The target was the energy transducer TonB from Pedobacter frigoris.

Target sequence: MVENGNGYFKQKLKPGESGIVQEGTVVGGFKEGDWSGAGAPGDFSFKEKYLKGKLISGESLQNGKSYTYTFVEEVPTFEGGMGGFYTYVQKSIRYPEDAFKQQITGSVSVSFVVEADGSLSGFKVIKSVSQSLDKEALRIMKGSPKWIPGKQNGIPVRTMLNMPFTFAR

Starting minibinder sequence: SKDEEELDKLLKELVKDFEDGKINAEEFKKKLEEYKEQFKDKLTIKIVDLLDAADAYIQFYEMRQSPNRKLIYEDGEKLQILN

Predicted structure:
């Protein structure tokens, strides 16, 4: 029981509920010490260590396989880091000549999936400006090298991203 | 061209300063707007491409800073969405 931000928290599911339940100590309103949890789907569990609400380390199990992490959620990132992303886009991006001459500008948004293995898929234009600008934005993303996948409790997961490309004349 | 080389160097320096922690994202965007104004009468496709690449860079950074993500199950698998 947690009272005034202190005590032992233990979450219980009601009949028919699914999801992750967890338990551990709360001190001053923050997670403290060892925390553990389990839930659906599959054989998922975790053990985490907190200091004043900050995750120090975590270990999860998914169907018998162990993963370690220092962040509960990790976003996908370009394999070469932010600098590598800049270099790739700088080298690749080219304002289509017809759009440039016609002064067609705007921000094209492309959605895609970073797969658990880091490959990209599911390319879609979700915000269109013109056929040539849309095609260019798609070309840039389809030509991208692999990414480092996103992770949940250290486990690589599929992540959908929306990337805007501004063509500003 | 000299203008293209000059802008390329300025933008590489801007990216380095940002990655070294010498400036934050708002300072990066402010400086980028200053370069857009500086080169507004010198536009070539290459000049615009350089500016647009820097825009994509900072937008990619900000997209990754979003604290709210939605996992979407697709065909029985988890899918995160960055909003």
């Amino acid at each position: 029981m947690v009272e005034n931000g202190n005590g032992y928290f233990k979450q219980k599911l009601k009949p028919g509920e699914s999801g992750i339940v967890q338990e551990g100590t709360v001190v001053g309103g923050f997670k403290e010490g060892d925390w553990s949890g389990a839930g659906a789907p599959g054989d998922f569990s975790f053990k985490e260590k907190y200091l004043k609400g900050k995750l120090i380390s975590g270990e999860s199990l998914q169907n018998g396989k162990s993963y370690t992490y220092t962040f509960v959620e990790e976003v996908p990132t370009f394999e070469g880091g932010m600098g590598g992303f800049y270099t790739y886009v700088q080298k690749s991006i080219r304002y289509p000549e017809d759009a440039f001459k016609q002064q067609i500008t705007g921000s094209v948004s492309v959605s895609f999936v970073v797969e658990a293995d880091g490959s990209l898929s599911g390319f879609k234009v979700i915000k269109s400006v013109s056929q040539s600008l849309d095609k260019e934005a798609l070309r840039i993303m389809k030509g991208s090298p692999k990414w480092i996948p996103g992770k949940q409790n250290g486990i690589p997961v599929r992540t959908m991203l929306n990337m805007p490309f501004t063509f500003a004349r | 061209s000299k203008d293209e080389e000059e802008l390329d160097k300025l933008l590489k320096e801007l990216v380095k300063d940002f990655e070294d922690g010498k400036i934050n994202a708002e300072e990066f965007k402010k400086k980028l707007e200053e370069y857009k104004e500086q080169f507004k009468d010198k536009l070539t496709i290459k000049i615009v491409d350089l500016l647009d690449a820097a825009d994509a860079y900072i937008q990619f950074y900000e997209m990754r800073q979003s604290p709210n993500r939605k996992l979407i199950y697709e065909d029985g698998e988890k899918l995160q969405i960055l909003n």

All structures and effects described here were computed, by comparing predicted interfaces, and none was measured.

The Lys78→Trp mutant was predicted to bind the target far more weakly than the starting design, which remained the incumbent. Lys78, in the binder's second strand, had only grazed target Arg158. The tryptophan packed against target Ile20, Pro41 and Val157, but the pose shifted, and the binder's first helix traded its contacts with target Gly83, Tyr86 and Gln90 for a different set. The new hydrophobic contacts may have come at the price of a poorer overall fit.

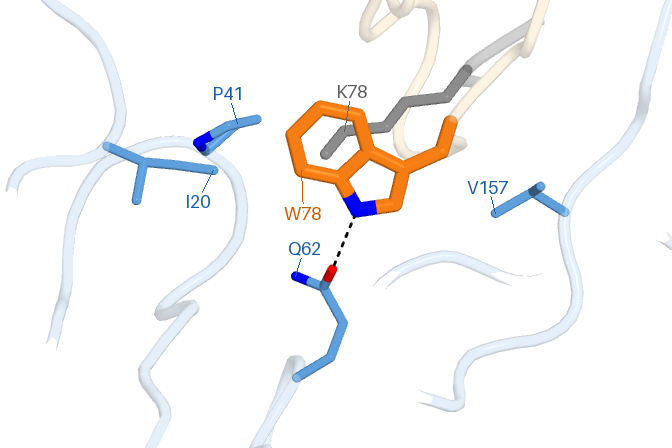
Lys78→Trp near target Ile20, Pro41, Gln62 and Val157, with the old side chain in gray, the new one in orange and target residues in blue. Here and below, any dashes link polar atoms that lie close in one sampled model; the discussion ignores those that don't recur across predictions.

Leu71→Ile was introduced in the first strand, and the outcome was a steep decline in predicted binding. The mutation was discarded. Leucine had brushed target Gln152, whereas isoleucine made no lasting contact. Elsewhere, binder Ile45 and Val48 lost their packing on target Glu97 and Tyr95, respectively, and other contacts formed. The local change did not explain so large an effect.

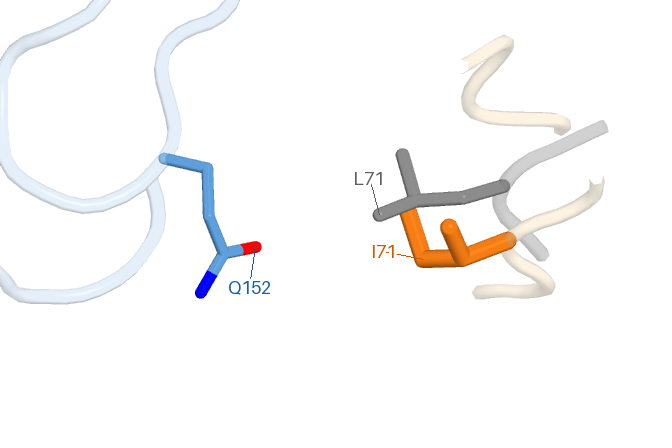
Leu71→Ile beside target Gln152.

Relative to the incumbent, the binder carrying Phe60→Ala showed a large loss of predicted affinity and was rejected. From the third helix, Phe60 had reached into a hydrophobic pocket formed by target Phe78, Met82, Phe85, Trp147 and Met163. With alanine, the binder could not be placed reliably at all. A methyl group would leave this pocket largely empty, suggesting that the aromatic ring anchored the complex.

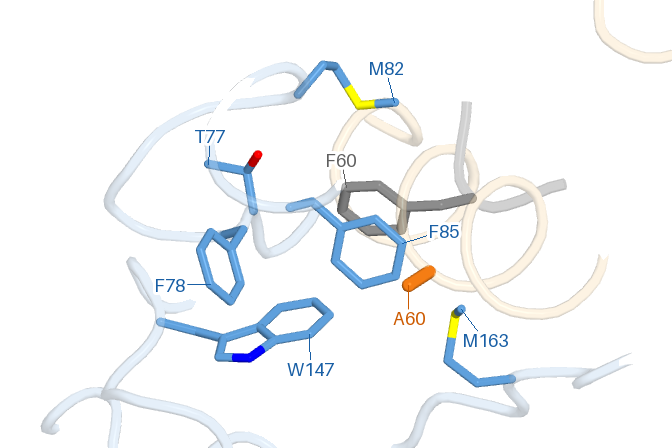
Phe60→Ala, laid onto the earlier design's pose, with target Thr77, Phe78, Met82, Phe85, Trp147 and Met163.

Asn in place of Asp52 (Asp52→Asn) was predicted to favor complex formation, and this mutant became the incumbent. The third-helix aspartate had formed a hydrogen bond to the backbone of target Ala168. Asparagine kept that bond and also packed against target Phe167. A neutral amide is less costly to bury than a carboxylate, which probably suited it to this spot beside an aromatic ring.

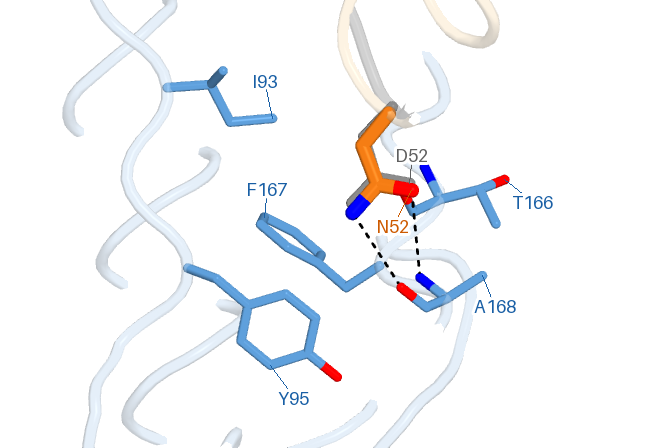
Asp52→Asn with target Ile93, Tyr95, Thr166, Phe167 and Ala168.

Overall, the Ala54→Met mutant was predicted to bind about as well as the incumbent and was not retained. The longer side chain turned a glancing third-helix contact with target Tyr86 into real packing, and binder Ile45 gained contact with target Tyr95. Binder Gln59, however, lost its hydrogen bond to target Thr166. The added packing brought no net benefit.

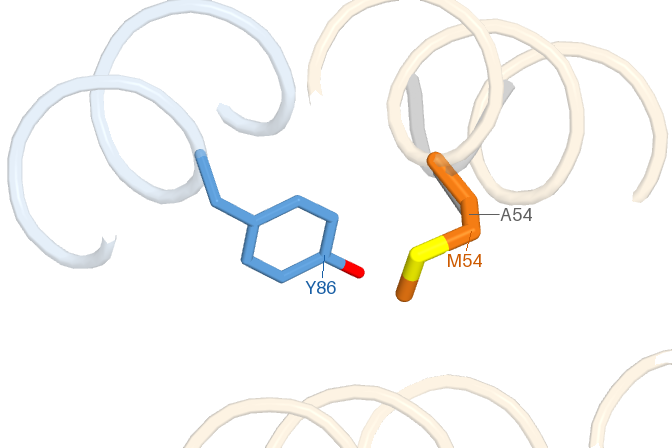
Ala54→Met beside target Tyr86.

Gln59→Arg, also in the third helix, produced a sharp decline in modelled binding and was dropped. Glutamine had packed on target Pro164 and hydrogen-bonded to Thr166; arginine made only marginal contact with Pro164, and the pose shifted. Because the preceding mutant had lost the same bond without penalty, a poor fit of the long, charged side chain seemed the likelier cause.

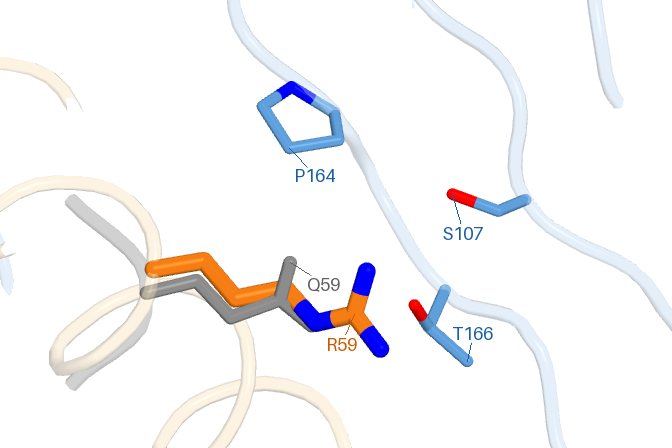
Gln59→Arg with target Ser107, Pro164 and Thr166.

Compared with the incumbent, Glu77→Tyr left predicted affinity essentially unchanged and was not adopted. The second-strand glutamate had scarcely reached target Arg158. Tyrosine lay against target Gln152 and Val157, while binder Arg64 gained packing on target Met82. The ring was accommodated, but this patch apparently offered little reward for covering it.

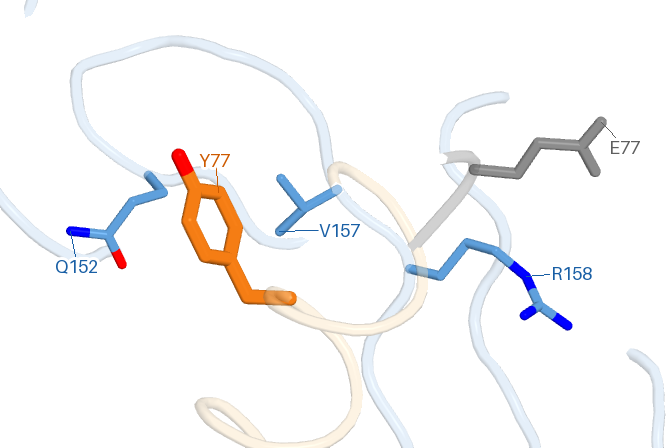
Glu77→Tyr, with the old binder laid onto the new pose, near target Gln152, Val157 and Arg158.

Asp49→Pro was computed to leave complex formation largely unaffected, so the incumbent stood. Proline, early in the third helix, preserved the packing on target Ile93 and Arg94 but could not reproduce the aspartate's hydrogen bond to the backbone of target Tyr95. Binder Asn52 also lost its contacts with target Phe167 and Ala168. A salt bridge from binder Arg69 to target Glu73, and packing of binder Leu82 on target Thr159, may have compensated.

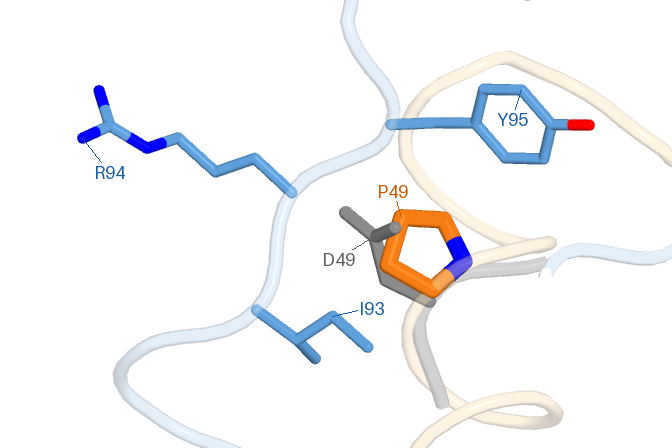
Asp49→Pro with target Ile93, Arg94 and Tyr95.

The Ile81→Arg mutant was predicted to bind no differently on balance and was set aside. The second-strand isoleucine had made no persistent target contact. In a shifted pose, arginine packed on target Ile20, Phe46 and Val72 and formed a salt bridge with Glu48, but also approached the like-charged target Lys31. Repulsion and rearrangement may have offset the new interactions.

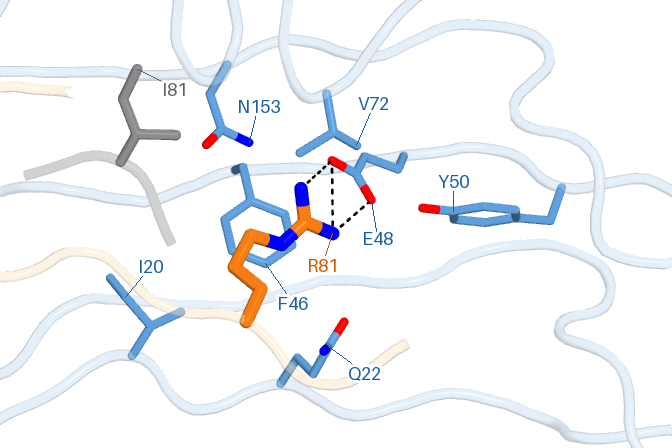
Ile81→Arg, with the old binder laid onto the new pose, among target Ile20, Gln22, Phe46, Glu48, Tyr50, Val72 and Asn153.

Asp55→Glu was made in the third helix, with no appreciable change in predicted binding, and was not kept. Both acids only skimmed target Thr166, although binder Ile81 gained packing on target Met160. The extra methylene preserved the charge and found no new partner.

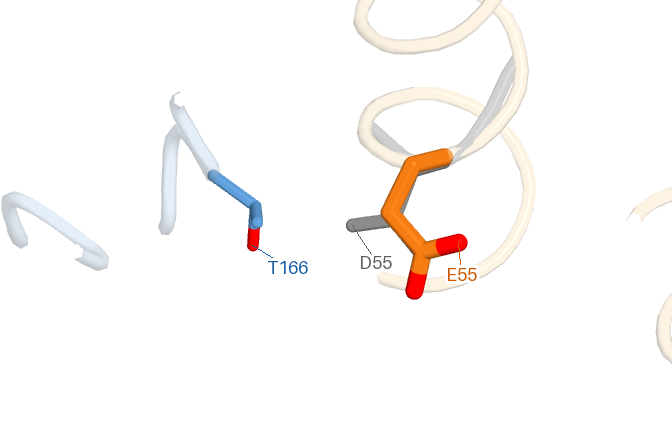
Asp55→Glu beside target Thr166.

Against the incumbent, the binder carrying Ile72→Val showed similar predicted affinity and was not carried forward. Neither residue at this first-strand position held a stable contact with the target, consistent with tolerance of a smaller side chain. Gains elsewhere, including binder Tyr61 packing on target Met82, made no evident difference.

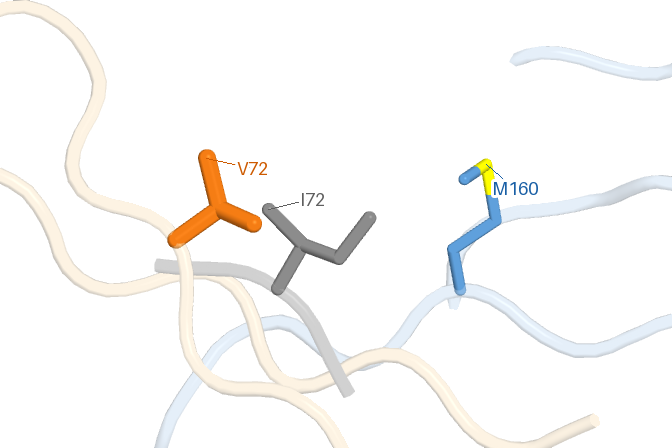
Ile72→Val near target Met160.

Tyr57→Gly was predicted to promote complex formation and joined Asp52→Asn in a new incumbent. The third-helix tyrosine had packed on target Met82 and Tyr86, whereas glycine made only faint contact with these and Phe85. Binder Val15 and Phe18 in the first helix and Phe28 in the second now packed on Met82, while binder Gln59 lost its bond to target Thr166. Removing the ring probably let Met82 settle among the binder's helices, outweighing glycine's usual cost to helix stability.

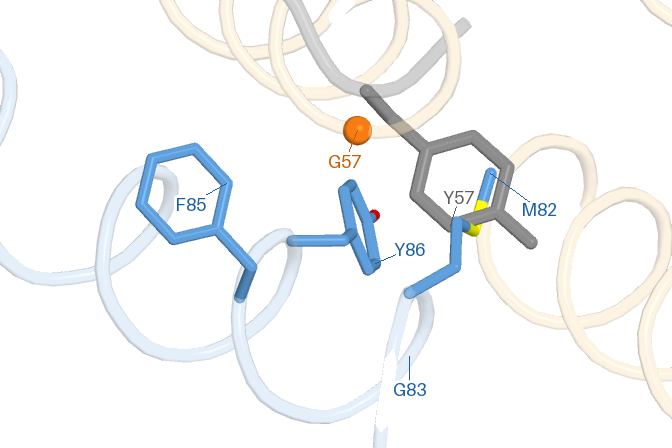
Tyr57→Gly with target Met82, Gly83, Phe85 and Tyr86.

All told, the Asp55→Gln mutant was expected to bind much like the new incumbent, which was kept. In this background Asp55 hydrogen-bonded to target Thr166. Glutamine packed on that threonine instead, and binder Gln59 regained its bond to it. One polar contact thus seemed to replace another.

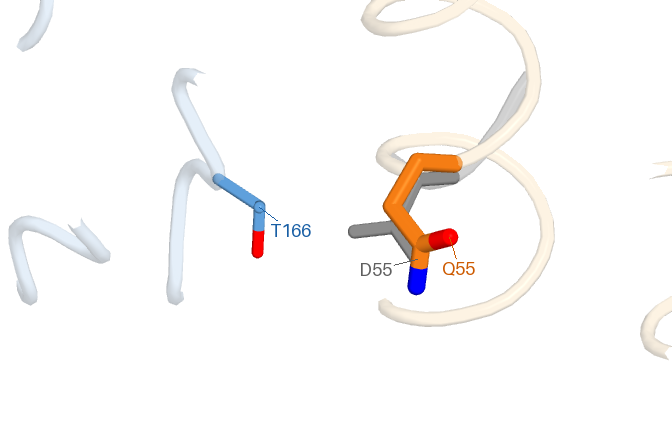
Asp55→Gln beside target Thr166.

Leu82→Phe in the second strand gave no real change in modelled binding and was passed over. Phenylalanine preserved the packing on target Val75 and Leu161 and the backbone hydrogen bond with Met160, and added contact with Thr159. Either hydrophobic side chain appeared adequate for this strand pairing.

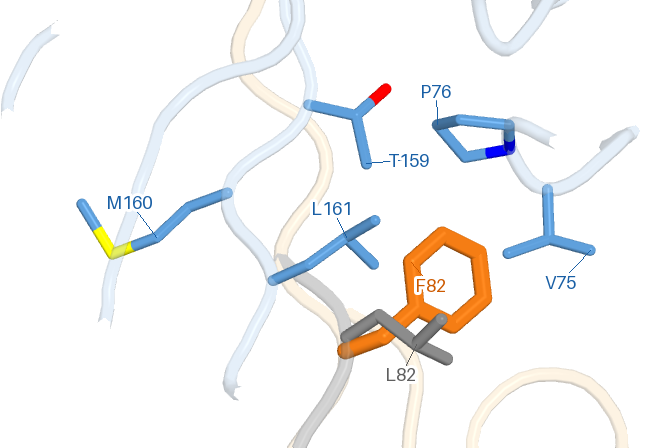
Leu82→Phe with target Val75, Pro76, Thr159, Met160 and Leu161.

Relative to the incumbent, Ala53→Trp caused a severe loss of predicted affinity and was rejected. The third-helix alanine had fitted against target Tyr86, Val89 and Gln90, and with tryptophan no dependable pose emerged. There was probably no room for an indole where the two helices met.

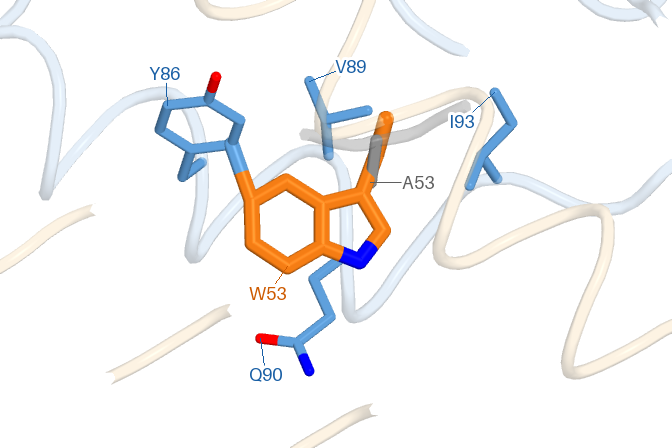
Ala53→Trp with target Tyr86, Val89, Gln90 and Ile93.

The best design carried Asp52→Asn + Tyr57→Gly. It was predicted to bind far better than the starting design, with a confidently modelled interface.

Final sequence: SKDEEELDKLLKELVKDFEDGKINAEEFKKKLEEYKEQFKDKLTIKIVDLLNAADAGIQFYEMRQSPNRKLIYEDGEKLQILN

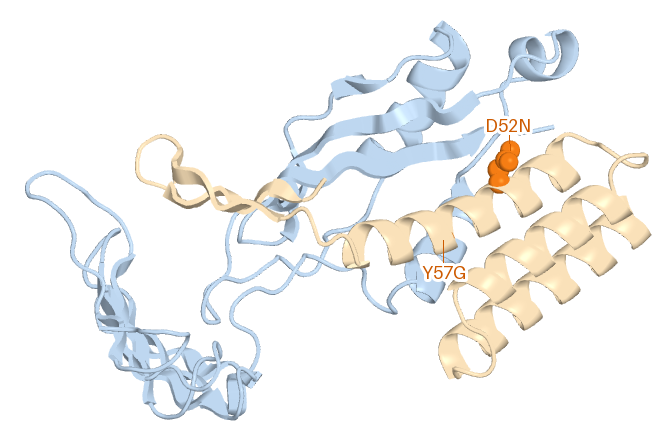
The final complex, with the target in pale blue, the binder in pale orange and side chains that differ from the start as orange spheres.

The predictions favored an interface carried by the binder's third helix, with a large aromatic at position 60 filling the pocket around target Phe85 and Trp147. They preferred a small residue at binder position 53, a neutral amide at 52 beside target Phe167, and glycine over tyrosine at 57, where hydrophobic residues from neighboring helices could then meet target Met82. Binder Gln80 and a hydrophobic residue at 82 supported backbone pairing with target Arg158 and Met160. Substitutions to avoid in the binder were alanine at 60, tryptophan at 53 or 78, arginine at 59 and isoleucine at 71. Extra contacts from positions 54, 77 and 81 offered no predicted advantage.